The target is a secretion system C-terminal sorting domain-containing protein from a Cryomorphaceae bacterium.

Target sequence: MIGTDCNLRVPEDNTLGVNIIVYPNPTAGICTIETSVEIDRVQIRSNTGQLVALIEINNRLIDGQEITLDLQALSDGIYSLEFLSSGFQIVRKIAIVH

Starting minibinder sequence: HNKRRRRLRTTALRIIQDKIEEYIENPTDEDAERPEEVMEEITEYAYERIREELGEEYSREEAEEMVRAVARAFRESFIEWLRKKRERRQ

Modelled complex:
């Protein structure tokens, strides 16, 4: 699918009730997570696939909850945030620019 | 009231986040030369997508205000990212 479908009716892109939003992206190092699911932990990988951080979240679902993620120790670049939740994984890419 | 506004905000956040992800790995040289214009294009894209996904549930003014507010949260970091990509090419 190449660009032309962007001008038509947008297909539904929801996954079944699972939504993890990370902003801002790019970030200066501090970002916010809004989530519809409980997250056990976040594994952060560099663009070469190396695990560079692991952060325990273990949140409870509270209406309007925002979780702060401090990535200030990571150098500029693109990283994968692997959100691990009961039996599944959601991946978001984030760019860090200090 | 709060749930309605939060739904609009969350939808705008998701759309802008997804669109920005298209630019961050491999911005074109043209994108890097005009970062403010790219941000405006993302903002317009998000407004159009909100209309398509949520329809008339929200007024035009409501949707535009929310999209601009959300886009502002991304604007500075996104422009800086593209600016630094431009600098590294020189």
């Amino acid at each position: 699918m190449i660009g032309t479908d962007c001008n038509l009716r947008v297909p539904e892109d929801n996954t079944l009730g699972v939504n993890i939003i990370v902003y801002p992206n790019p970030t200066a190092g501090i970002c916010t997570i809004e989530t519809s699911v409980e997250i056990d932990r976040v594994q952060i990988r560099s663009n070469t696939g190396q695990l560079v951080a692991l952060i325990e979240i273990n949140n409870r679902l509270i209406d309007g909850q925002e979780i702060t993620l401090d990535l200030q120790a990571l150098s500029d670049g693109i990283y994968s945030l692997e959100f691990l939740s009961s039996g599944f994984q959601i991946v978001r890419k984030i760019a860090i620019v200090h | 009231h709060n749930k309605r506004r939060r739904r609009l905000r969350t939808t705008a956040l998701r759309i802008i986040q997804d669109k920005i992800e298209e630019y961050i790995e491999n911005p074109t040289d043209e994108d890097a030369e005009r970062p403010e214009e790219v941000m405006e294009e993302i903002t317009e894209y998000a407004y159009e997508r909100i209309r398509e996904e949520l329809g008339e549930e929200y007024s035009r003014e409501e949707a535009e205000e929310m999209v601009r507010a959300v886009a502002r949260a991304f604007r500075e970091s996104f422009i800086e990212w593209l600016r630094k990509k431009r600098e590294r090419r020189q």

All structures and binding effects described here came from computational prediction, not from laboratory measurement.

## Design 1: Arg9Leu + Glu21Val

In the binder's first helix, Arg9 hydrogen-bonded to target Tyr23 and formed salt bridges with target Glu34 and Glu66, while Glu21 grazed target Asn25, Arg92 and Lys93. Replacing both was predicted to destabilize the complex severely, and no reliable pose emerged. Leucine cannot make arginine's polar contacts, although either substitution could have contributed.

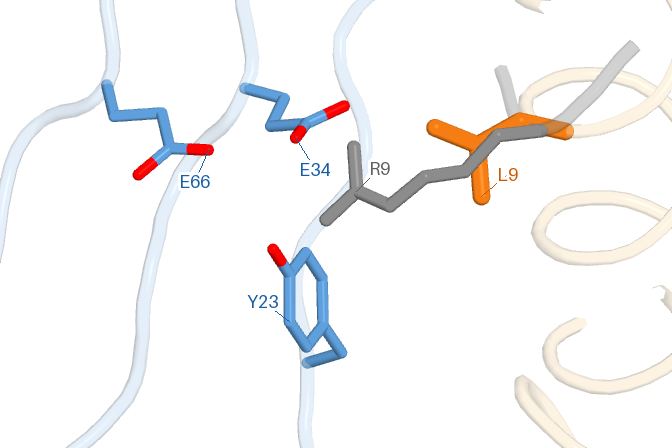
Arg9Leu near target Tyr23, Glu34 and Glu66, with the old side chain in gray, the new one in orange and target residues in blue. Each close-up shows one of several predicted models, with close polar atoms joined by dashes; the text counts only contacts that most of the models share.

## Design 2: Arg9Asn

Binder Arg9, the partner of target Tyr23, Glu34 and Glu66, was changed alone. Asparagine was predicted to impair binding. It only brushed target Glu34, suggesting that a short, neutral side chain lacked the reach and charge this acidic patch called for.

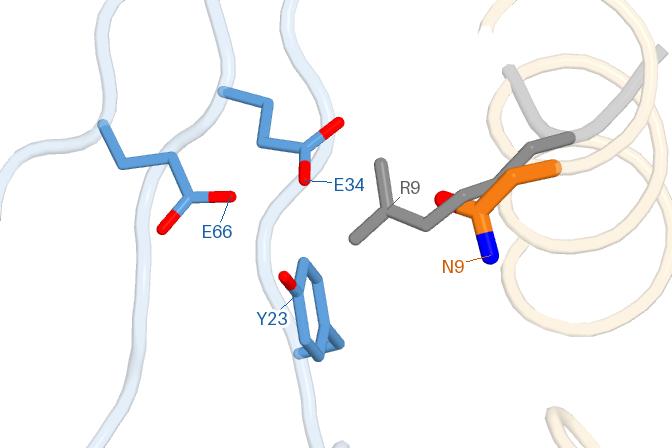
Arg9Asn with target Tyr23, Glu34 and Glu66.

## Design 3: Arg9Asn + Asp18His

The same replacement of binder Arg9 was paired with a change at Asp18, a first-helix residue without lasting target contacts. The pair was expected to reduce affinity. Asn9 again barely reached target Glu34, and His18 found no steady partner to make up for the missing salt bridges.

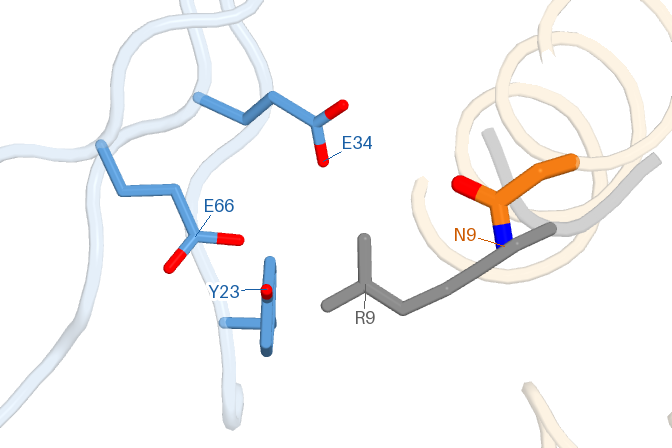
Arg9Asn beside target Tyr23, Glu34 and Glu66.

## Design 4: Arg9Val + Trp81Ser

Binder Arg9 engaged the acidic patch, while Trp81, in the fourth helix, lay against target Pro26, Gly77, Ile78, Ala95 and Val97. This design was predicted to impair binding greatly and could not be placed with confidence. Losing both a charged anchor and a broad nonpolar surface was the likely cause.

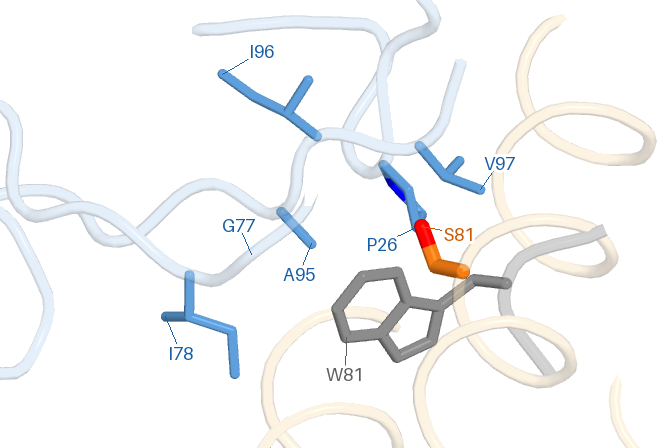
Trp81Ser laid onto the earlier design's pose, with target Pro26, Gly77, Ile78, Ala95, Ile96 and Val97.

## Design 5: Arg14Leu + Trp81Glu

Arg14, in the binder's first helix, lightly touched target Asn19 and Ile21, and Trp81 covered the nonpolar patch around target Pro26. A large reduction in affinity was expected, with no dependable pose. Glutamate's charge probably suited that patch poorly, but its effect was not separated from that of Leu14.

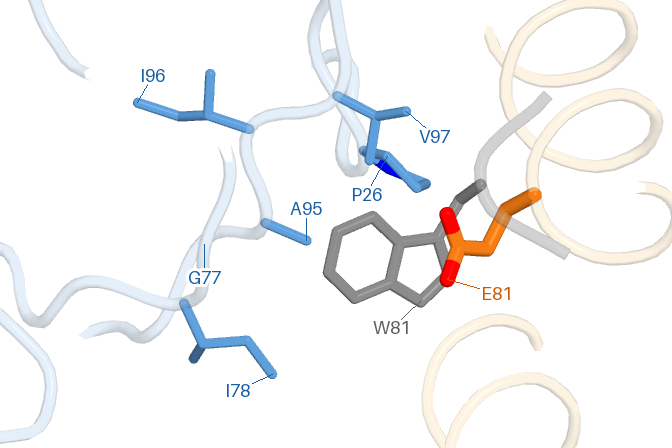
Trp81Glu with target Pro26, Gly77, Ile78, Ala95, Ile96 and Val97.

## Design 6: Ser77Thr

Ser77, in the binder's fourth helix, rested on target Pro26 and hydrogen-bonded to its backbone. Threonine was predicted to stabilize the complex, and this design became the parent sequence. Thr77 kept both interactions and also reached target Thr27. Its extra methyl group probably improved the fit to the loop without sacrificing the hydroxyl.

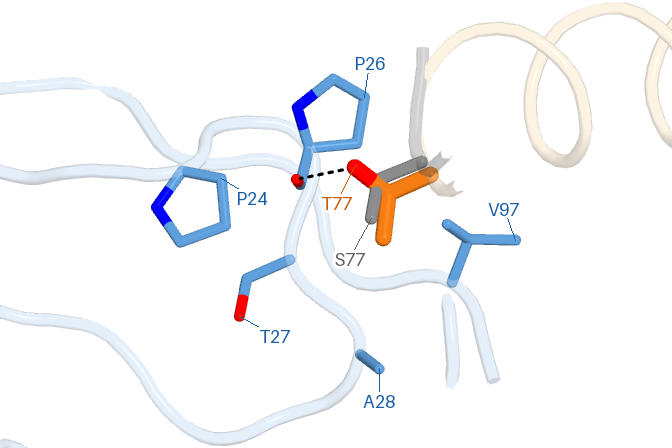
Ser77Thr with target Pro24, Pro26, Thr27, Ala28 and Val97.

## Design 7: Ile24Met + Lys84Met

Ile24, in the binder's first helix, packed against target Asn25, Pro26, Ile78 and Ala95. Lys84, in the fourth, formed a salt bridge with target Asp76, leaned on Val97 and hydrogen-bonded to the His98 backbone. The methionines were predicted to destabilize the complex sharply, leaving its arrangement uncertain. Met84 lacked lysine's charged tip, and flexible Met24 may have fitted less snugly than isoleucine.

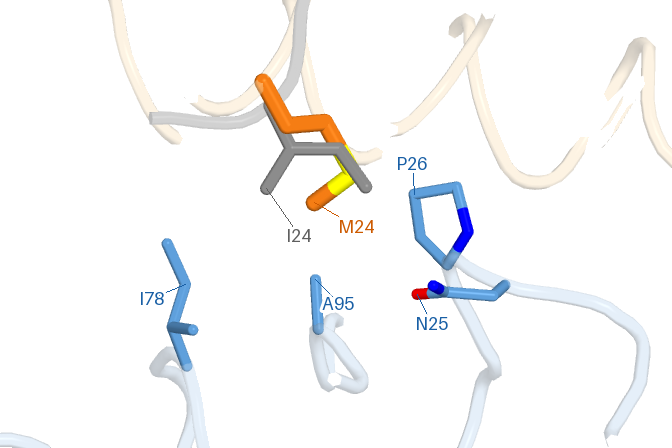
Ile24Met laid onto the earlier design's pose, with target Asn25, Pro26, Ile78 and Ala95.

## Design 8: Tyr45Trp + Glu80Leu

Tyr45, in the binder's third helix, had no steady target contact, and Glu80, in the fourth, just reached target Val97. Together the substitutions were expected to enhance affinity, and both entered the parent sequence. Leu80 packed against target Val97, while Trp45 stayed off the interface. A nonpolar partner for valine was a plausible explanation, though neither substitution was tried alone.

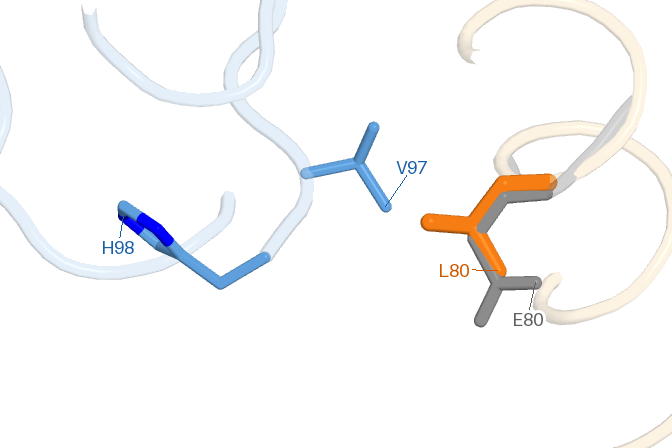
Glu80Leu with target Val97 and His98.

## Design 9: Leu13Met + Glu25His

Leu13, in the binder's first helix, lay on target Ile21 and Tyr23. Binder Glu25, in the following loop, packed against target Ile78 and formed a salt bridge with Lys93. The combination was predicted to impair binding. Both new residues kept the packing contacts, but His25 lost the salt bridge, a possible though unisolated cause.

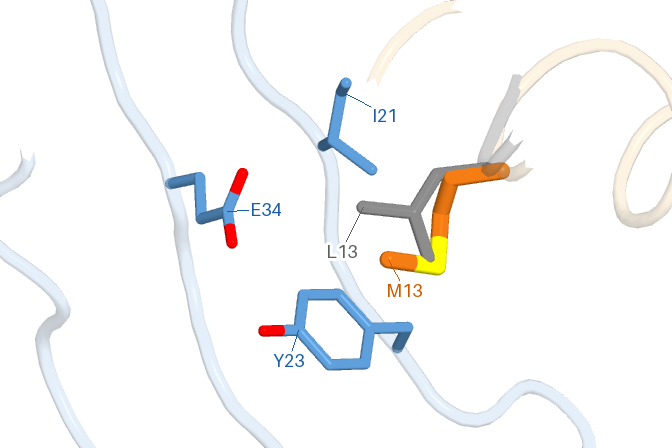
Leu13Met with target Ile21, Tyr23 and Glu34.

## Design 10: Glu21Met + Thr77Ile

Binder Glu21 skimmed target Asn25 and Lys93, while Thr77 hydrogen-bonded to the target Pro26 backbone and packed against Pro26 and Thr27. Affinity was expected to fall steeply. Met21 remained peripheral, and Ile77 extended to target Ala28 and Val97 but lost the hydrogen bond. Binder Gln17 and Ile20 gained contacts, whereas Glu25 and Trp81 left target Ile78, and Phe74 left target Tyr23. Extra bulk at position 77 may have been a poor trade for the hydroxyl, although Met21 could have shared the blame.

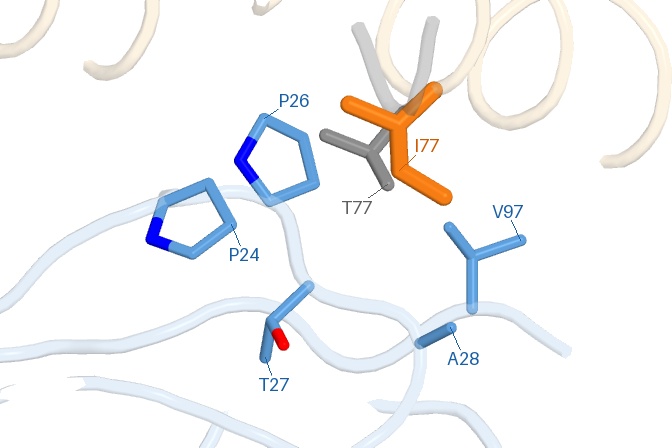
Thr77Ile with target Pro24, Pro26, Thr27, Ala28 and Val97.

## Design 11: Ile20Phe

Ile20, in the binder's first helix, made only glancing contact with target Asn25 and Pro26. Phenylalanine was predicted to destabilize the complex. The ring grazed target Asn25 alone, while binder Arg9 gained a salt bridge with target Glu66 and Phe74 reached target Asn25. These contacts did not readily explain the result.

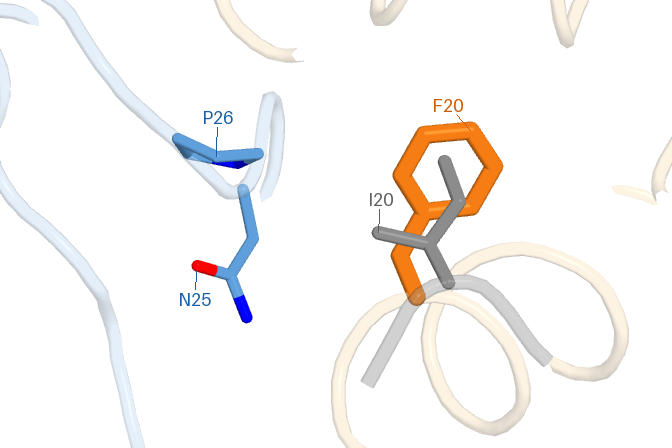
Ile20Phe with target Asn25 and Pro26.

## Design 12: Gln17Tyr + Lys84Ile

Gln17, in the binder's first helix, brushed target Ile21, Val22, Tyr23 and Asn25, and Lys84 engaged target Asp76, Val97 and His98. The pair was predicted to impair binding severely, and no trustworthy pose was found. Isoleucine could not supply lysine's polar interactions, and tyrosine may have crowded the target strand.

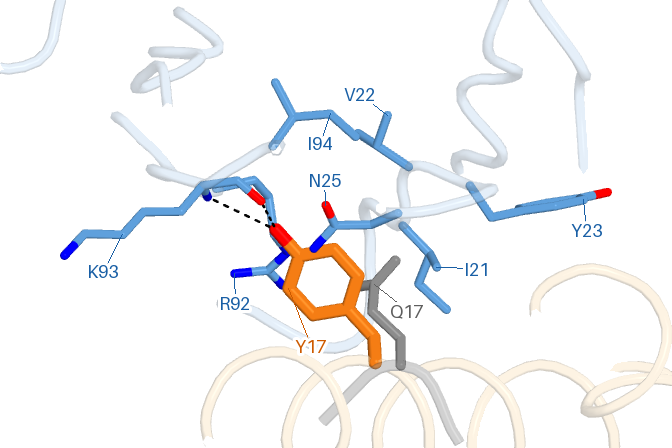
Gln17Tyr with target Ile21, Val22, Tyr23, Asn25, Arg92, Lys93 and Ile94.

## Design 13: Glu48Arg + Phe74Tyr

Glu48, in the binder's third helix, made no lasting target contact, while Phe74, in the fourth, packed against target Tyr23 and Pro24. This design was predicted to improve binding and became the parent sequence. Tyr74 additionally reached target Asn25, and binder Gln17 hydrogen-bonded to the target Val22 backbone. Tyrosine may have suited this partly polar surface, but an indirect contribution from Arg48, which stayed off the interface, could not be excluded.

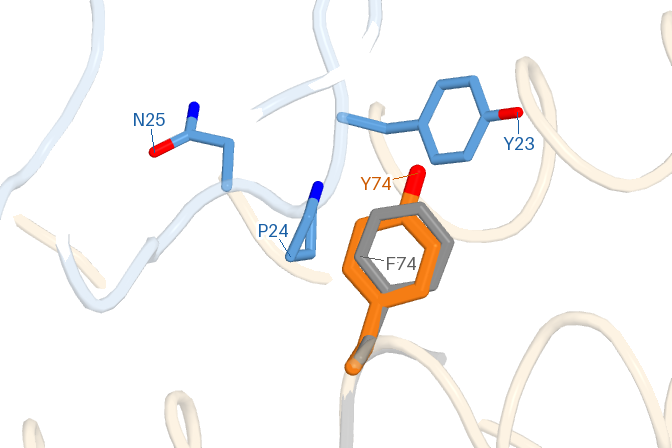
Phe74Tyr with target Tyr23, Pro24 and Asn25.

## Design 14: Asp31Glu + Ile42Val

Neither Asp31, in the binder's second helix, nor Ile42, in the third, touched the target steadily. The substitutions were expected to leave affinity essentially unchanged and were not retained. Both were conservative, and neither new side chain engaged the target.

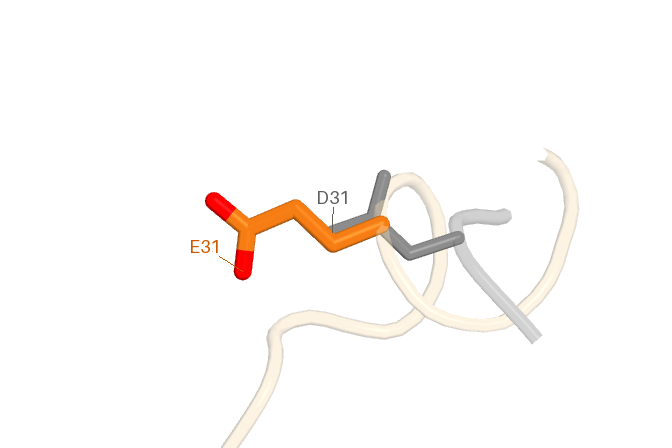
Asp31Glu, with no target residue close enough to be drawn.

## Design 15: Arg14Gln + Glu21Trp

Binder Arg14 grazed target Asn14 and Ile21, and binder Glu21 grazed target Asn25. Predicted binding stayed about the same, as did the parent sequence. Gln14 packed against target Leu16, Val18 and Ile21. Trp21 lay on target Asn25, Ile78, Lys93, Ile94 and Ala95, and both it and binder Gln17 hydrogen-bonded to Asn25. However, binder Ile24 lost target Asn25, and Glu25 and Trp81 lost target Ile78, so the new contacts may merely have displaced existing ones.

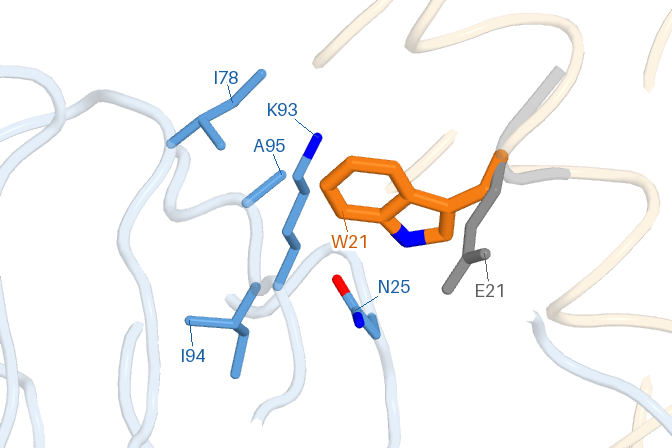
Glu21Trp with target Asn25, Ile78, Lys93, Ile94 and Ala95.

## Design 16: Lys84Leu

Binder Lys84, in contact with target Asp76, Val97 and His98, was replaced alone. Leucine was expected to reduce affinity. It kept the packing against target Val97 but lost the salt bridge and hydrogen bond. Binder Gln17 also lost its bond to target Val22, though Arg9 and Trp81 gained contacts. Consistent with the methionine and isoleucine designs, lysine's charged tip appeared to matter.

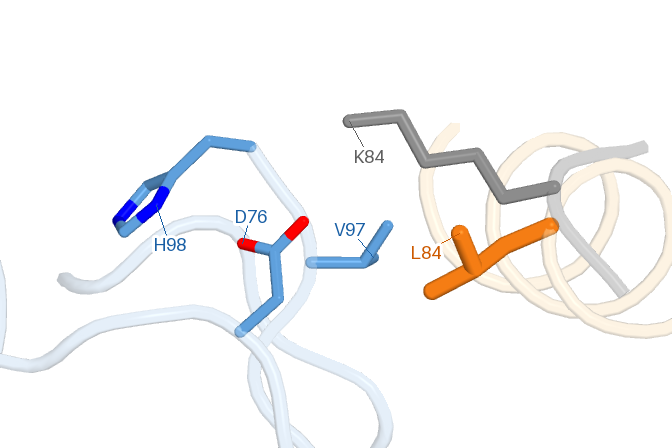
Lys84Leu with target Asp76, Val97 and His98.

## Design 17: Lys19Ala + Glu22Ile

Lys19 and Glu22, both in the binder's first helix, had no steady target partners. Replacing them was predicted to destabilize the complex. The pose shifted: Ala19 brushed target Pro11, Ile22 packed against target Arg9, Val10 and Pro11, and binder Tyr23 engaged target Leu8 and Arg9. Binder Thr77 meanwhile lost target Ala28. The new nonpolar surface may have encouraged a less favorable arrangement.

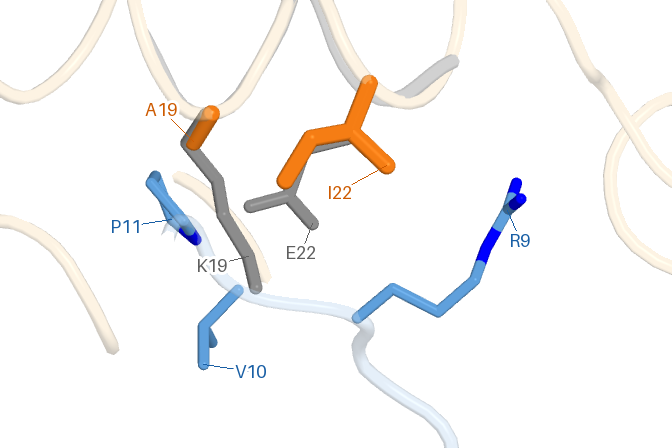
Glu22Ile and Lys19Ala with target Arg9, Val10 and Pro11, with the old binder laid onto the new pose.

## Design 18: Leu13Arg

Binder Leu13 packed against target Ile21, Tyr23 and Glu34. Arginine was predicted to have little effect on binding and was not carried forward. Arg13 kept target Tyr23, lost Ile21 and formed a salt bridge with Glu34, while binder Arg9 lost its own bridge to that residue. Despite added contacts from binder Gln17 and Trp81, the change seemed largely an exchange of partners.

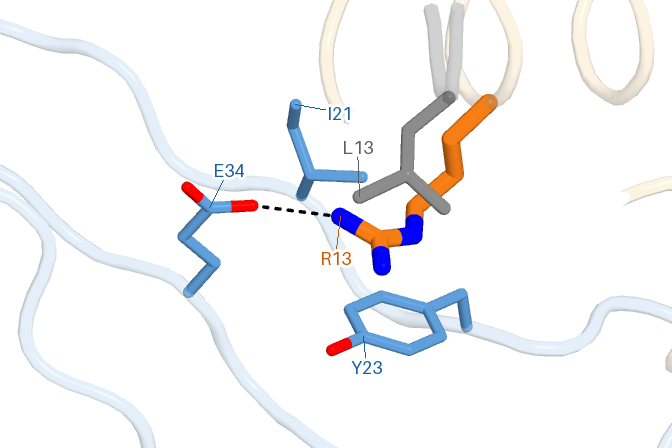
Leu13Arg with target Ile21, Tyr23 and Glu34.

## Final sequence and target preferences

Design 13 was the best overall, carrying Tyr45Trp + Glu48Arg + Phe74Tyr + Ser77Thr + Glu80Leu. It was predicted to improve binding greatly over the starting sequence, with a confidently modelled interface.

Final sequence: HNKRRRRLRTTALRIIQDKIEEYIENPTDEDAERPEEVMEEITEWAYRRIREELGEEYSREEAEEMVRAVARAYRETFILWLRKKRERRQ

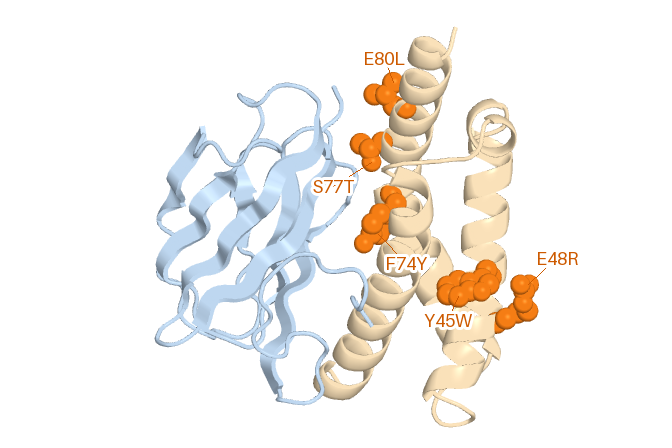
The whole final complex, with the target in pale blue, the binder in pale orange and side chains that differ from the start as orange spheres.

The predictions favored a largely nonpolar center built around target Pro26, Ile78, Ala95 and Val97, covered by binder Ile24, Phe78, Leu80 and Trp81. Beside it, they favored a small hydroxyl-bearing residue at binder position 77, with threonine preferred for bonding to the target Pro26 backbone. An aromatic ring at binder position 74 lay along target Tyr23 to Asn25, Gln17 bonded to the target Val22 backbone, and position 13 accepted leucine or arginine against target Tyr23.

Around this center, the predictions favored complementary charges: binder Arg9 for target Glu34, binder Lys84 for target Asp76 and, less certainly, binder Glu25 for target Lys93. They argued against neutral replacements at binder positions 9 and 84 and against phenylalanine at 20. On the evidence of paired substitutions, they also disfavored replacing Trp81 with a small or charged residue, removing the hydroxyl at 77, and making positions 19 and 22 nonpolar. Added contacts brought no predicted gain when they came at the expense of these anchors.